# Substitutions in a nanobody against a (2Fe-2S)-binding protein

A phenylalanine on a helix marks this site on a (2Fe-2S)-binding protein from Pseudomonadota, with acidic residues on the strands and loop nearby. The binder is a nanobody, whose three binding loops are called CDR1, CDR2 and CDR3. All structures and effects on binding described here are computed, and none has been tested by experiment.

Target: MPDIRFIHPDGREDGFEAPDGVSLMQAATGFGVDGIIAECGGSAICATCHVYVEPRWVDRLPPPDDNEQALLDNTAAERRPTSRLSCQIRLGPELQGLTVHVPERQT

Starting nanobody: EVQLVESGGGLVQPGRSLTLSCAASGFIFRTSVMGWYRQAPGKQRELVAAILDEMKMPADSVKGRFTISRDNAKNSIYLQMNSLRPEDTALYYCAAREAGATEYPYWGQGTQVTVSS

Residues are numbered sequentially along each chain, without an antibody numbering scheme. Every substitution is in the nanobody, and each variant is compared with the baseline, the best design up to that point.

## M57K and T102K

In CDR2, M57 rests against target D14, F16 and F31, while T102 in CDR3 grazes target G32. What happens when both become lysine?

Result: Predicted affinity increases, and both substitutions enter the baseline. K57 forms a salt bridge with target D14 and still meets both phenylalanines, while K102 pairs with target D34. Binder M55 loses contact with target P19. Complementing the acidic surface probably helps, though neither lysine can be credited separately.

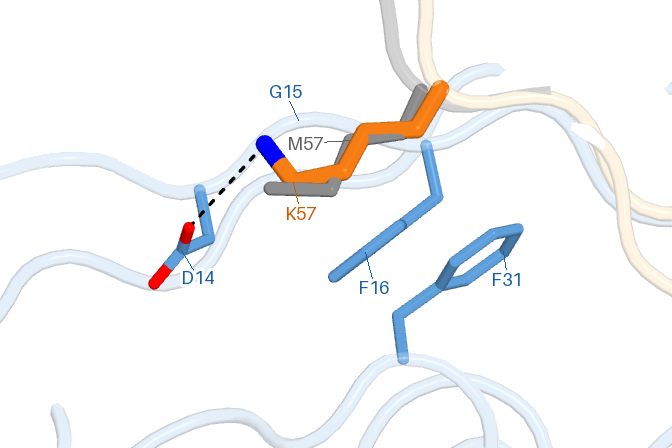
M57K beside target D14, F16 and F31, with the old side chain gray, the new one orange and target residues blue. In every panel, a dashed line is a polar contact in that particular model; some don't hold up in repeat predictions, and the text doesn't count them.

## R97K

R97 in CDR3 donates a hydrogen bond to the backbone of target F31. How does lysine compare?

Result: The substitution is predicted to be beneficial and is carried forward. K97 makes the same bond, and binder K102 gains one to the backbone of target V33. The slimmer charged group may let CDR3 settle more comfortably against the target.

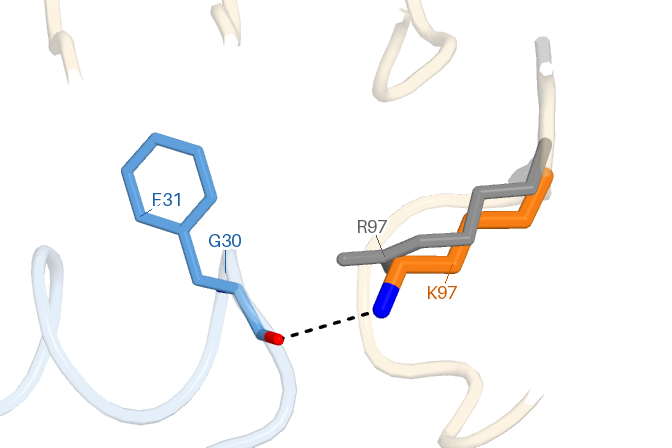
R97K beside target G30 and F31.

## G100L and K102R

G100 in CDR3 shares a backbone hydrogen bond with target G30. Binder K102 bonds to the backbone of target G32 and V33 and pairs with D34. What do leucine and arginine do here?

Result: Predicted affinity decreases sharply, so the baseline stands. L100 touches target T29 but lacks the G30 bond, R102 only brushes target G32 and D34, and binder K97 loses its hydrogen bond. Added bulk may push CDR3 out of position.

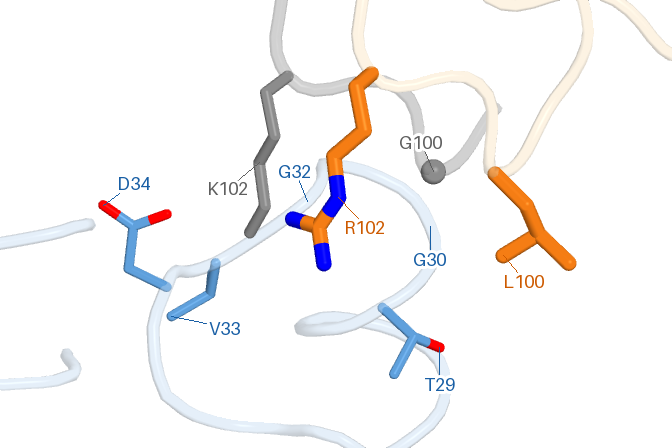
G100L and K102R with target T29, G30, G32, V33 and D34.

## K57Y

Binder K57 lies against target F16 and F31 and pairs with D14. How does tyrosine fare among these neighbors?

Result: It is predicted to be strongly deleterious and is not kept. No reliable bound arrangement emerges. Tyrosine removes the charge, and its rigid ring may be too wide for a space that accommodates a flexible chain.

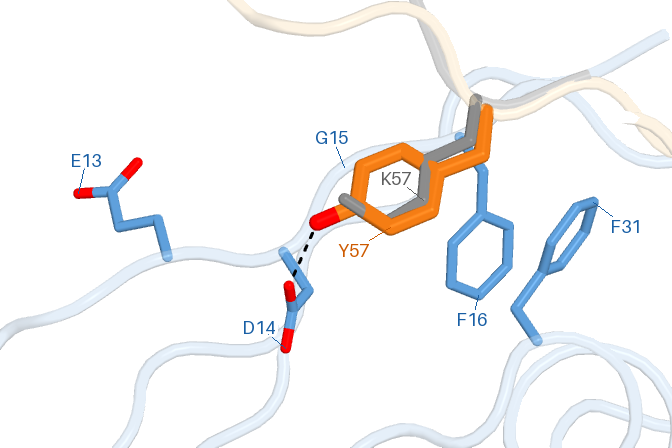
K57Y near target E13, D14, F16 and F31.

## L52I and K102T

L52 in CDR2 contacts target G30 and F31, and binder K102 engages the target loop from G32 to D34. What follows from isoleucine at 52 and a return to threonine at 102?

Result: The pair is predicted to impair binding and is set aside. I52 retains leucine's partners, but T102 makes no lasting contact. The lost salt bridge and hydrogen bonds are the likelier cause, although isoleucine's shape could contribute.

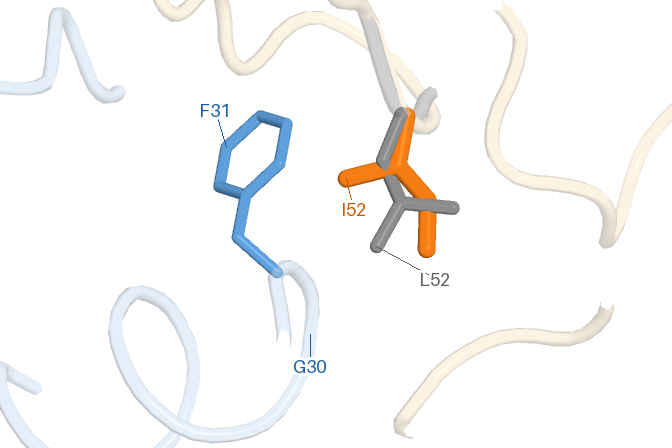
L52I beside target G30 and F31.

## K56N and K57V

K56 in CDR2 shares a backbone hydrogen bond with target E17, and its neighbor K57 meets target D14, F16 and F31. What is the effect of two shorter side chains?

Result: Predicted affinity falls steeply, and both lysines stay. The variant cannot be placed on the target with confidence. Valine cannot pair with target D14 and may cover the phenylalanines poorly, but asparagine could share the blame.

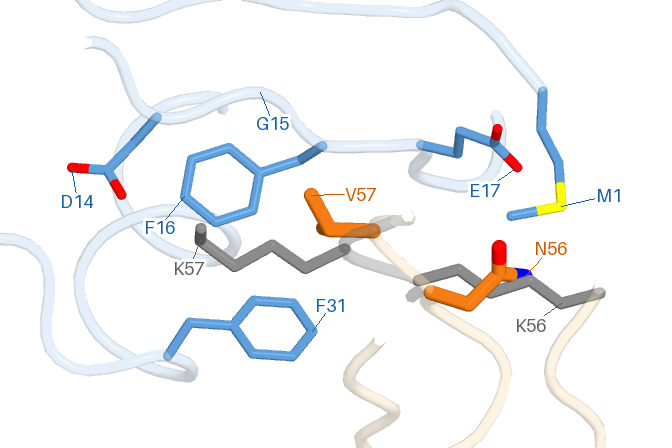
K56N and K57V overlaid on the baseline pose, with target D14, F16, E17 and F31.

## E54V and P58K

In CDR2, E54 leans on target P19 and P58 on target E17. How do valine and lysine change the picture?

Result: They are predicted to impair binding severely and are dropped. V54 still touches target P19, binder M55 regains that contact, and K58 forms a salt bridge with target E17. These contacts do not explain the loss, which might reflect giving up proline's rigidity or glutamate's polarity.

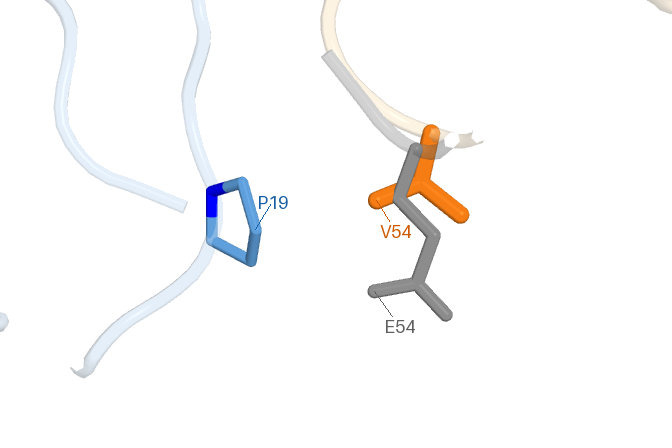
E54V beside target P19.

## K102R

Binder K102 bonds to the backbone of target G32 and V33 and pairs with D34. What does arginine do on its own?

Result: It is predicted to be neutral, and lysine remains. R102 keeps the salt bridge without the backbone bonds, suggesting that charge matters most here. By inference, G100L is the main liability when combined with K102R.

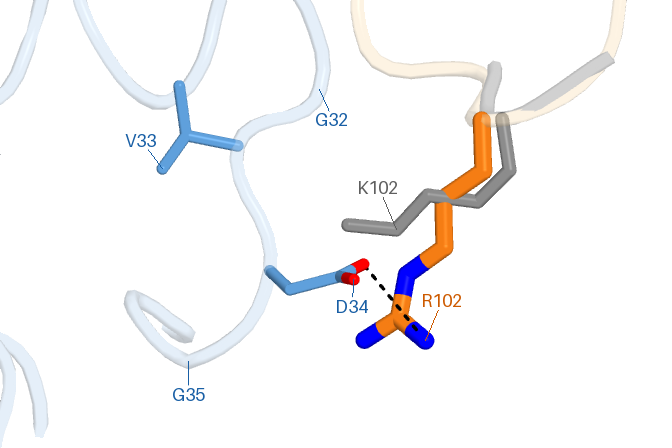
K102R with target G32, V33, D34 and G35.

## K56W and K57P

Binder K56 bonds backbone to backbone with target E17, while K57 spans target D14, F16 and F31. What if they become tryptophan and proline?

Result: The variant is predicted to be highly deleterious, leaving the baseline unchanged. Its bound position is uncertain. Proline restricts the backbone and may distort the pairing with the target strand, though tryptophan's bulk is another possible cause.

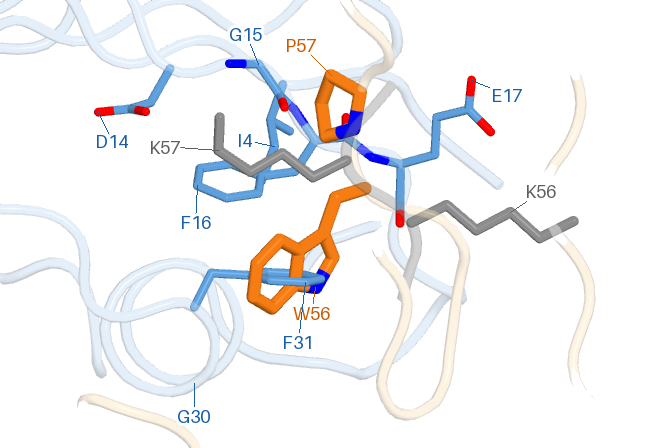
K56W and K57P overlaid on the baseline pose, with target D14, F16, E17 and F31.

## M55W and G100L

M55 in CDR2 nestles among target A18, A27 and F31, and binder G100 bonds to the backbone of target G30. What comes of enlarging both?

Result: Predicted affinity decreases greatly, and neither substitution is retained. Modeling yields no dependable complex. Leucine at 100 is already suspect, so any crowding by tryptophan cannot be judged separately.

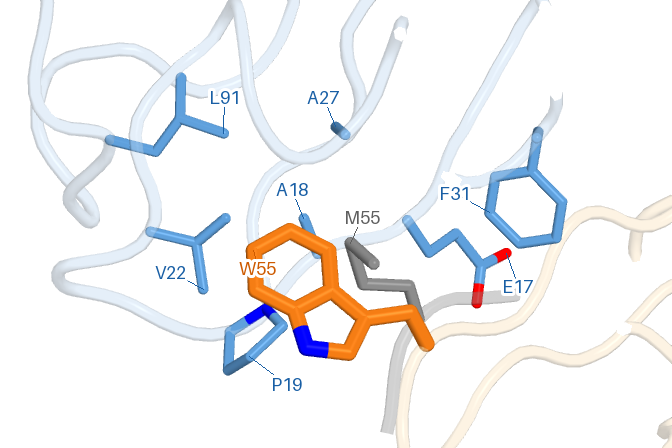
M55W overlaid on the baseline pose, with target A18, P19, V22, A27 and F31.

## K56L and K57Q

Binder K56 holds target E17 through its backbone, and K57 contacts target F16 and F31 while pairing with D14. How do uncharged leucine and glutamine compare?

Result: Together they are predicted to improve binding, and they join the baseline. L56 keeps the backbone bond and adds a contact with target M1. Q57 stays against both phenylalanines without the salt bridge, which therefore appears dispensable. The added hydrophobic contact may account for the gain, but neither substitution is tested alone.

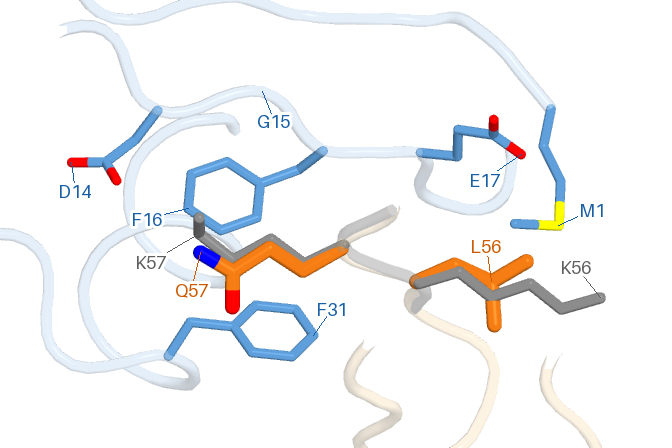
K56L and K57Q with target M1, D14, F16, E17 and F31.

## E54V and L56N

Binder E54 touches target P19, while L56 touches target M1 and bonds to the E17 backbone. What happens with valine at 54 and asparagine at 56?

Result: Predicted affinity drops markedly, and the baseline holds. V54 keeps its contact. N56 retains the backbone bond and adds another hydrogen bond to target E17, but leaves M1. The new bond may be a poor trade for hydrophobic packing, although E54V also recurs here from another large loss.

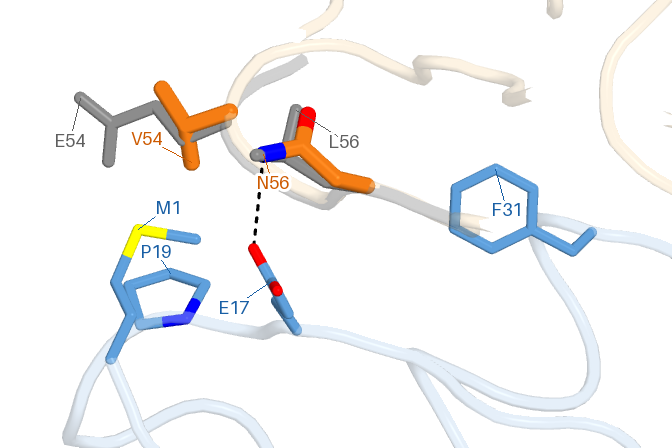
E54V and L56N with target M1, E17, P19 and F31.

## K97Q

Binder K97 donates a hydrogen bond to the backbone of target F31. How does glutamine, an uncharged donor, perform?

Result: This single substitution is predicted to be strongly deleterious, so lysine stays. No convincing binding mode is found. Both lysine and arginine make the bond, suggesting that the end of the target helix favors a long, positively charged donor.

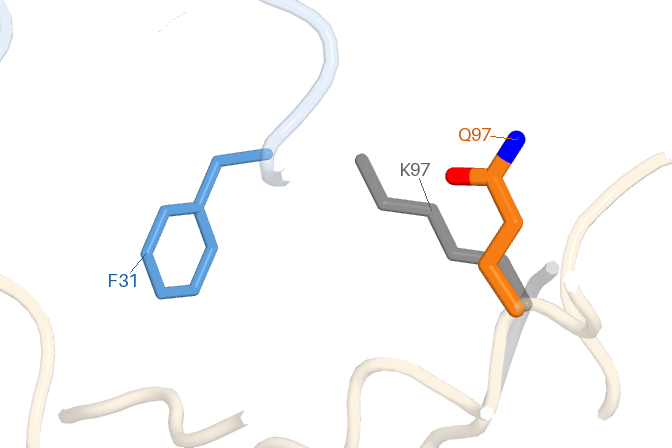
K97Q overlaid on the baseline pose, with target F31.

## Q57L and A101Y

Binder Q57 sits against target F16 and F31, and A101 in CDR3 skims target F31 and G32. What do leucine and tyrosine bring?

Result: The pair is predicted to impair binding greatly and is not adopted. L57 meets the same two rings, and Y101 remains at the fringe of the interface. The contacts offer no clear explanation.

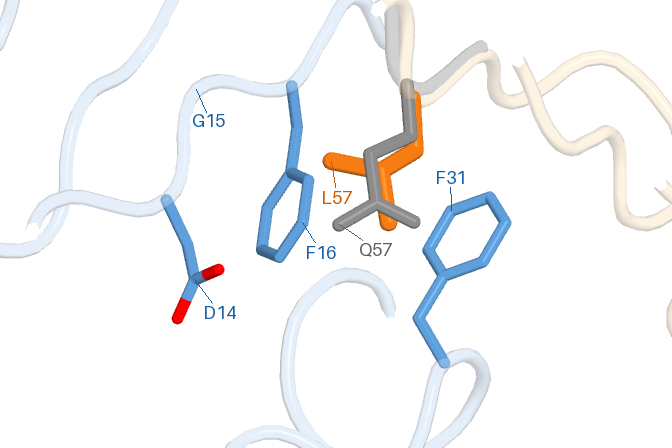
Q57L near target D14, G15, F16 and F31.

## Q57E and K102R

Binder Q57 contacts target F16 and F31, and K102 pairs with target D34. What is the effect of glutamate at 57 with arginine at 102?

Result: A large decrease in affinity is predicted, and the baseline is kept. The modeled complex is too uncertain to assign contacts. Since K102R is neutral in an earlier baseline, glutamate is the likelier cause, perhaps through repulsion from target D14.

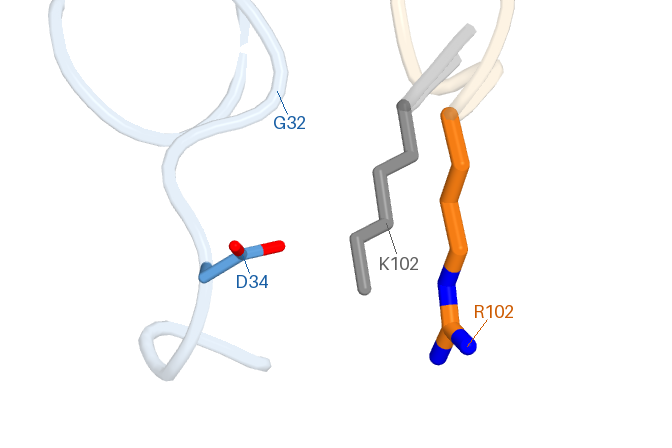
K102R overlaid on the baseline pose, with target G32 and D34.

## L56H and A101N

Binder L56 meets target M1 and the E17 backbone, while A101 lightly touches target F31 and G32. How do more polar residues fare?

Result: They are predicted to be deleterious and are left out. H56 and N101 keep the same partners, so the contacts leave the loss unexplained. Histidine may simply suit the target's methionine less well than leucine does.

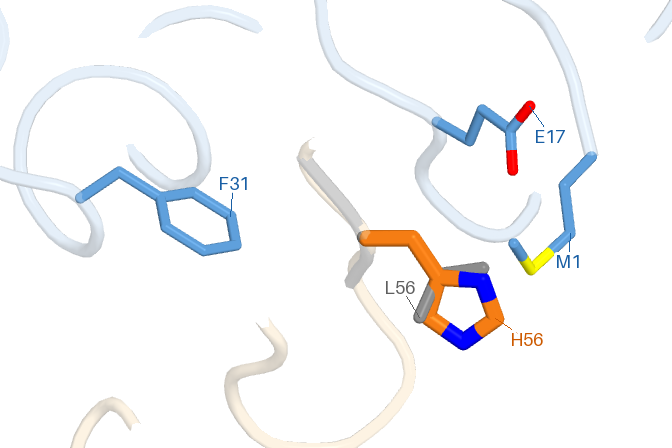
L56H with target M1, E17 and F31.

## I51W and L52F

In CDR2, I51 makes glancing contact with target F31, and L52 lies against target G30 and F31. What if both become aromatic?

Result: Binding is predicted to be severely impaired, and the baseline stays. The nanobody has no well-defined placement. The larger rings may crowd the target helix or disturb the nanobody's own packing.

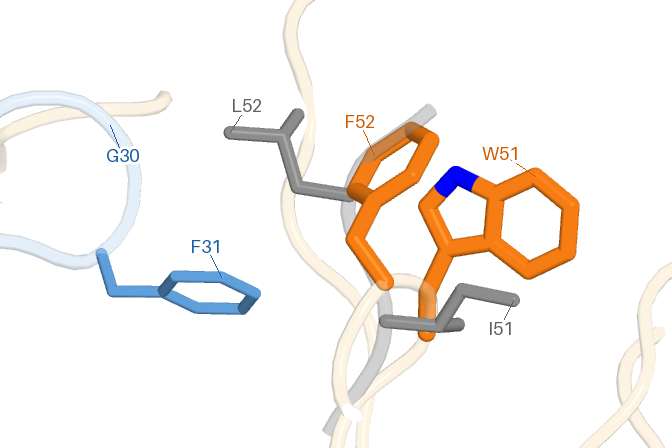
I51W and L52F overlaid on the baseline pose, with target G30 and F31.

## A101R

Binder A101 only just reaches target F31 and G32. What does a long, charged side chain do here?

Result: Predicted affinity is essentially unchanged, and alanine is retained. R101 makes the same marginal contacts, so its side chain probably points toward solvent.

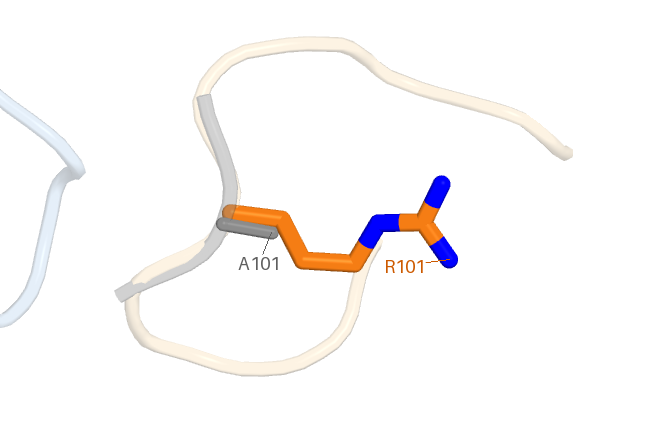
A101R, with no target residue close enough to be drawn.

## A50R and L56F

A50 in CDR2 abuts target F31, and binder L56 contacts target M1 and the E17 backbone. What follows from arginine and phenylalanine?

Result: The combination is predicted to be highly deleterious and is not carried forward. No trustworthy bound structure emerges. Arginine plausibly forces bulk and charge against target F31, though the change at 56 may also contribute.

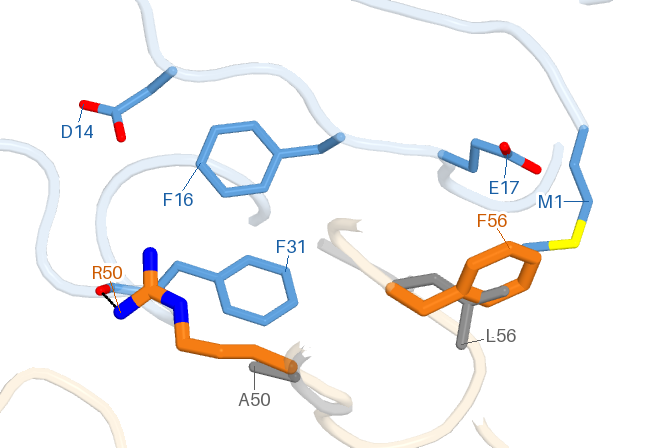
A50R and L56F overlaid on the baseline pose, with target M1, D14, F16, E17 and F31.

## The design with K56L, M57Q, R97K and T102K

The best design overall carries these four substitutions relative to the start. Its predicted affinity is much higher, and its interface is modeled with moderate confidence.

Final nanobody: EVQLVESGGGLVQPGRSLTLSCAASGFIFRTSVMGWYRQAPGKQRELVAAILDEMLQPADSVKGRFTISRDNAKNSIYLQMNSLRPEDTALYYCAAKEAGAKEYPYWGQGTQVTVSS

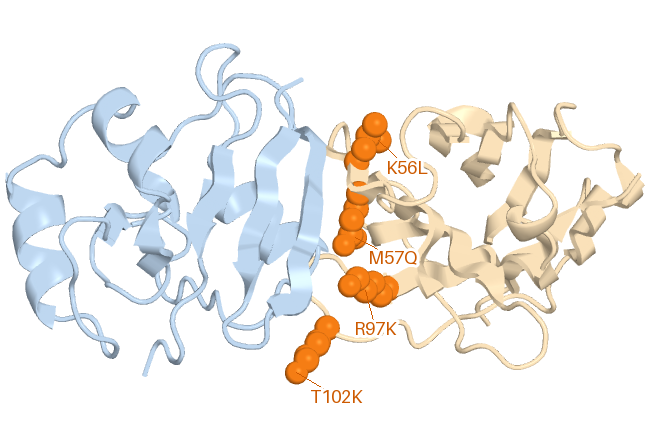
The whole final complex, with the target pale blue, the binder pale orange and side chains that differ from the start as orange spheres.

## What this target wants from a binder

The predictions favor a close fit around target F31, supplied by small binder residues V33 and A50 and the longer, nonaromatic L52, M55 and Q57. Position 57 appears to suit a flexible chain such as glutamine or lysine. At 56, leucine combines hydrophobic contact with target M1 and a backbone bond to E17.

In CDR3, they favor lysine at 97 and glycine at 100, which bond to the backbone of target F31 and G30, and a positive residue at 102 opposite target D34. The nanobody framework adds salt bridges from D60 to target R5 and from K63 to target D3 and E17. Binder position 101 accepts alanine or arginine.

The predictions argue against tyrosine at 57 and glutamine at 97 and, by inference, leucine at 100 and glutamate at 57. Evidence from paired substitutions also discourages bulky replacements at 50, 51, 52 and 55, valine at 54, lysine at 58, and proline, valine or leucine at 57. An extra salt bridge or hydrogen bond does not by itself ensure higher predicted affinity.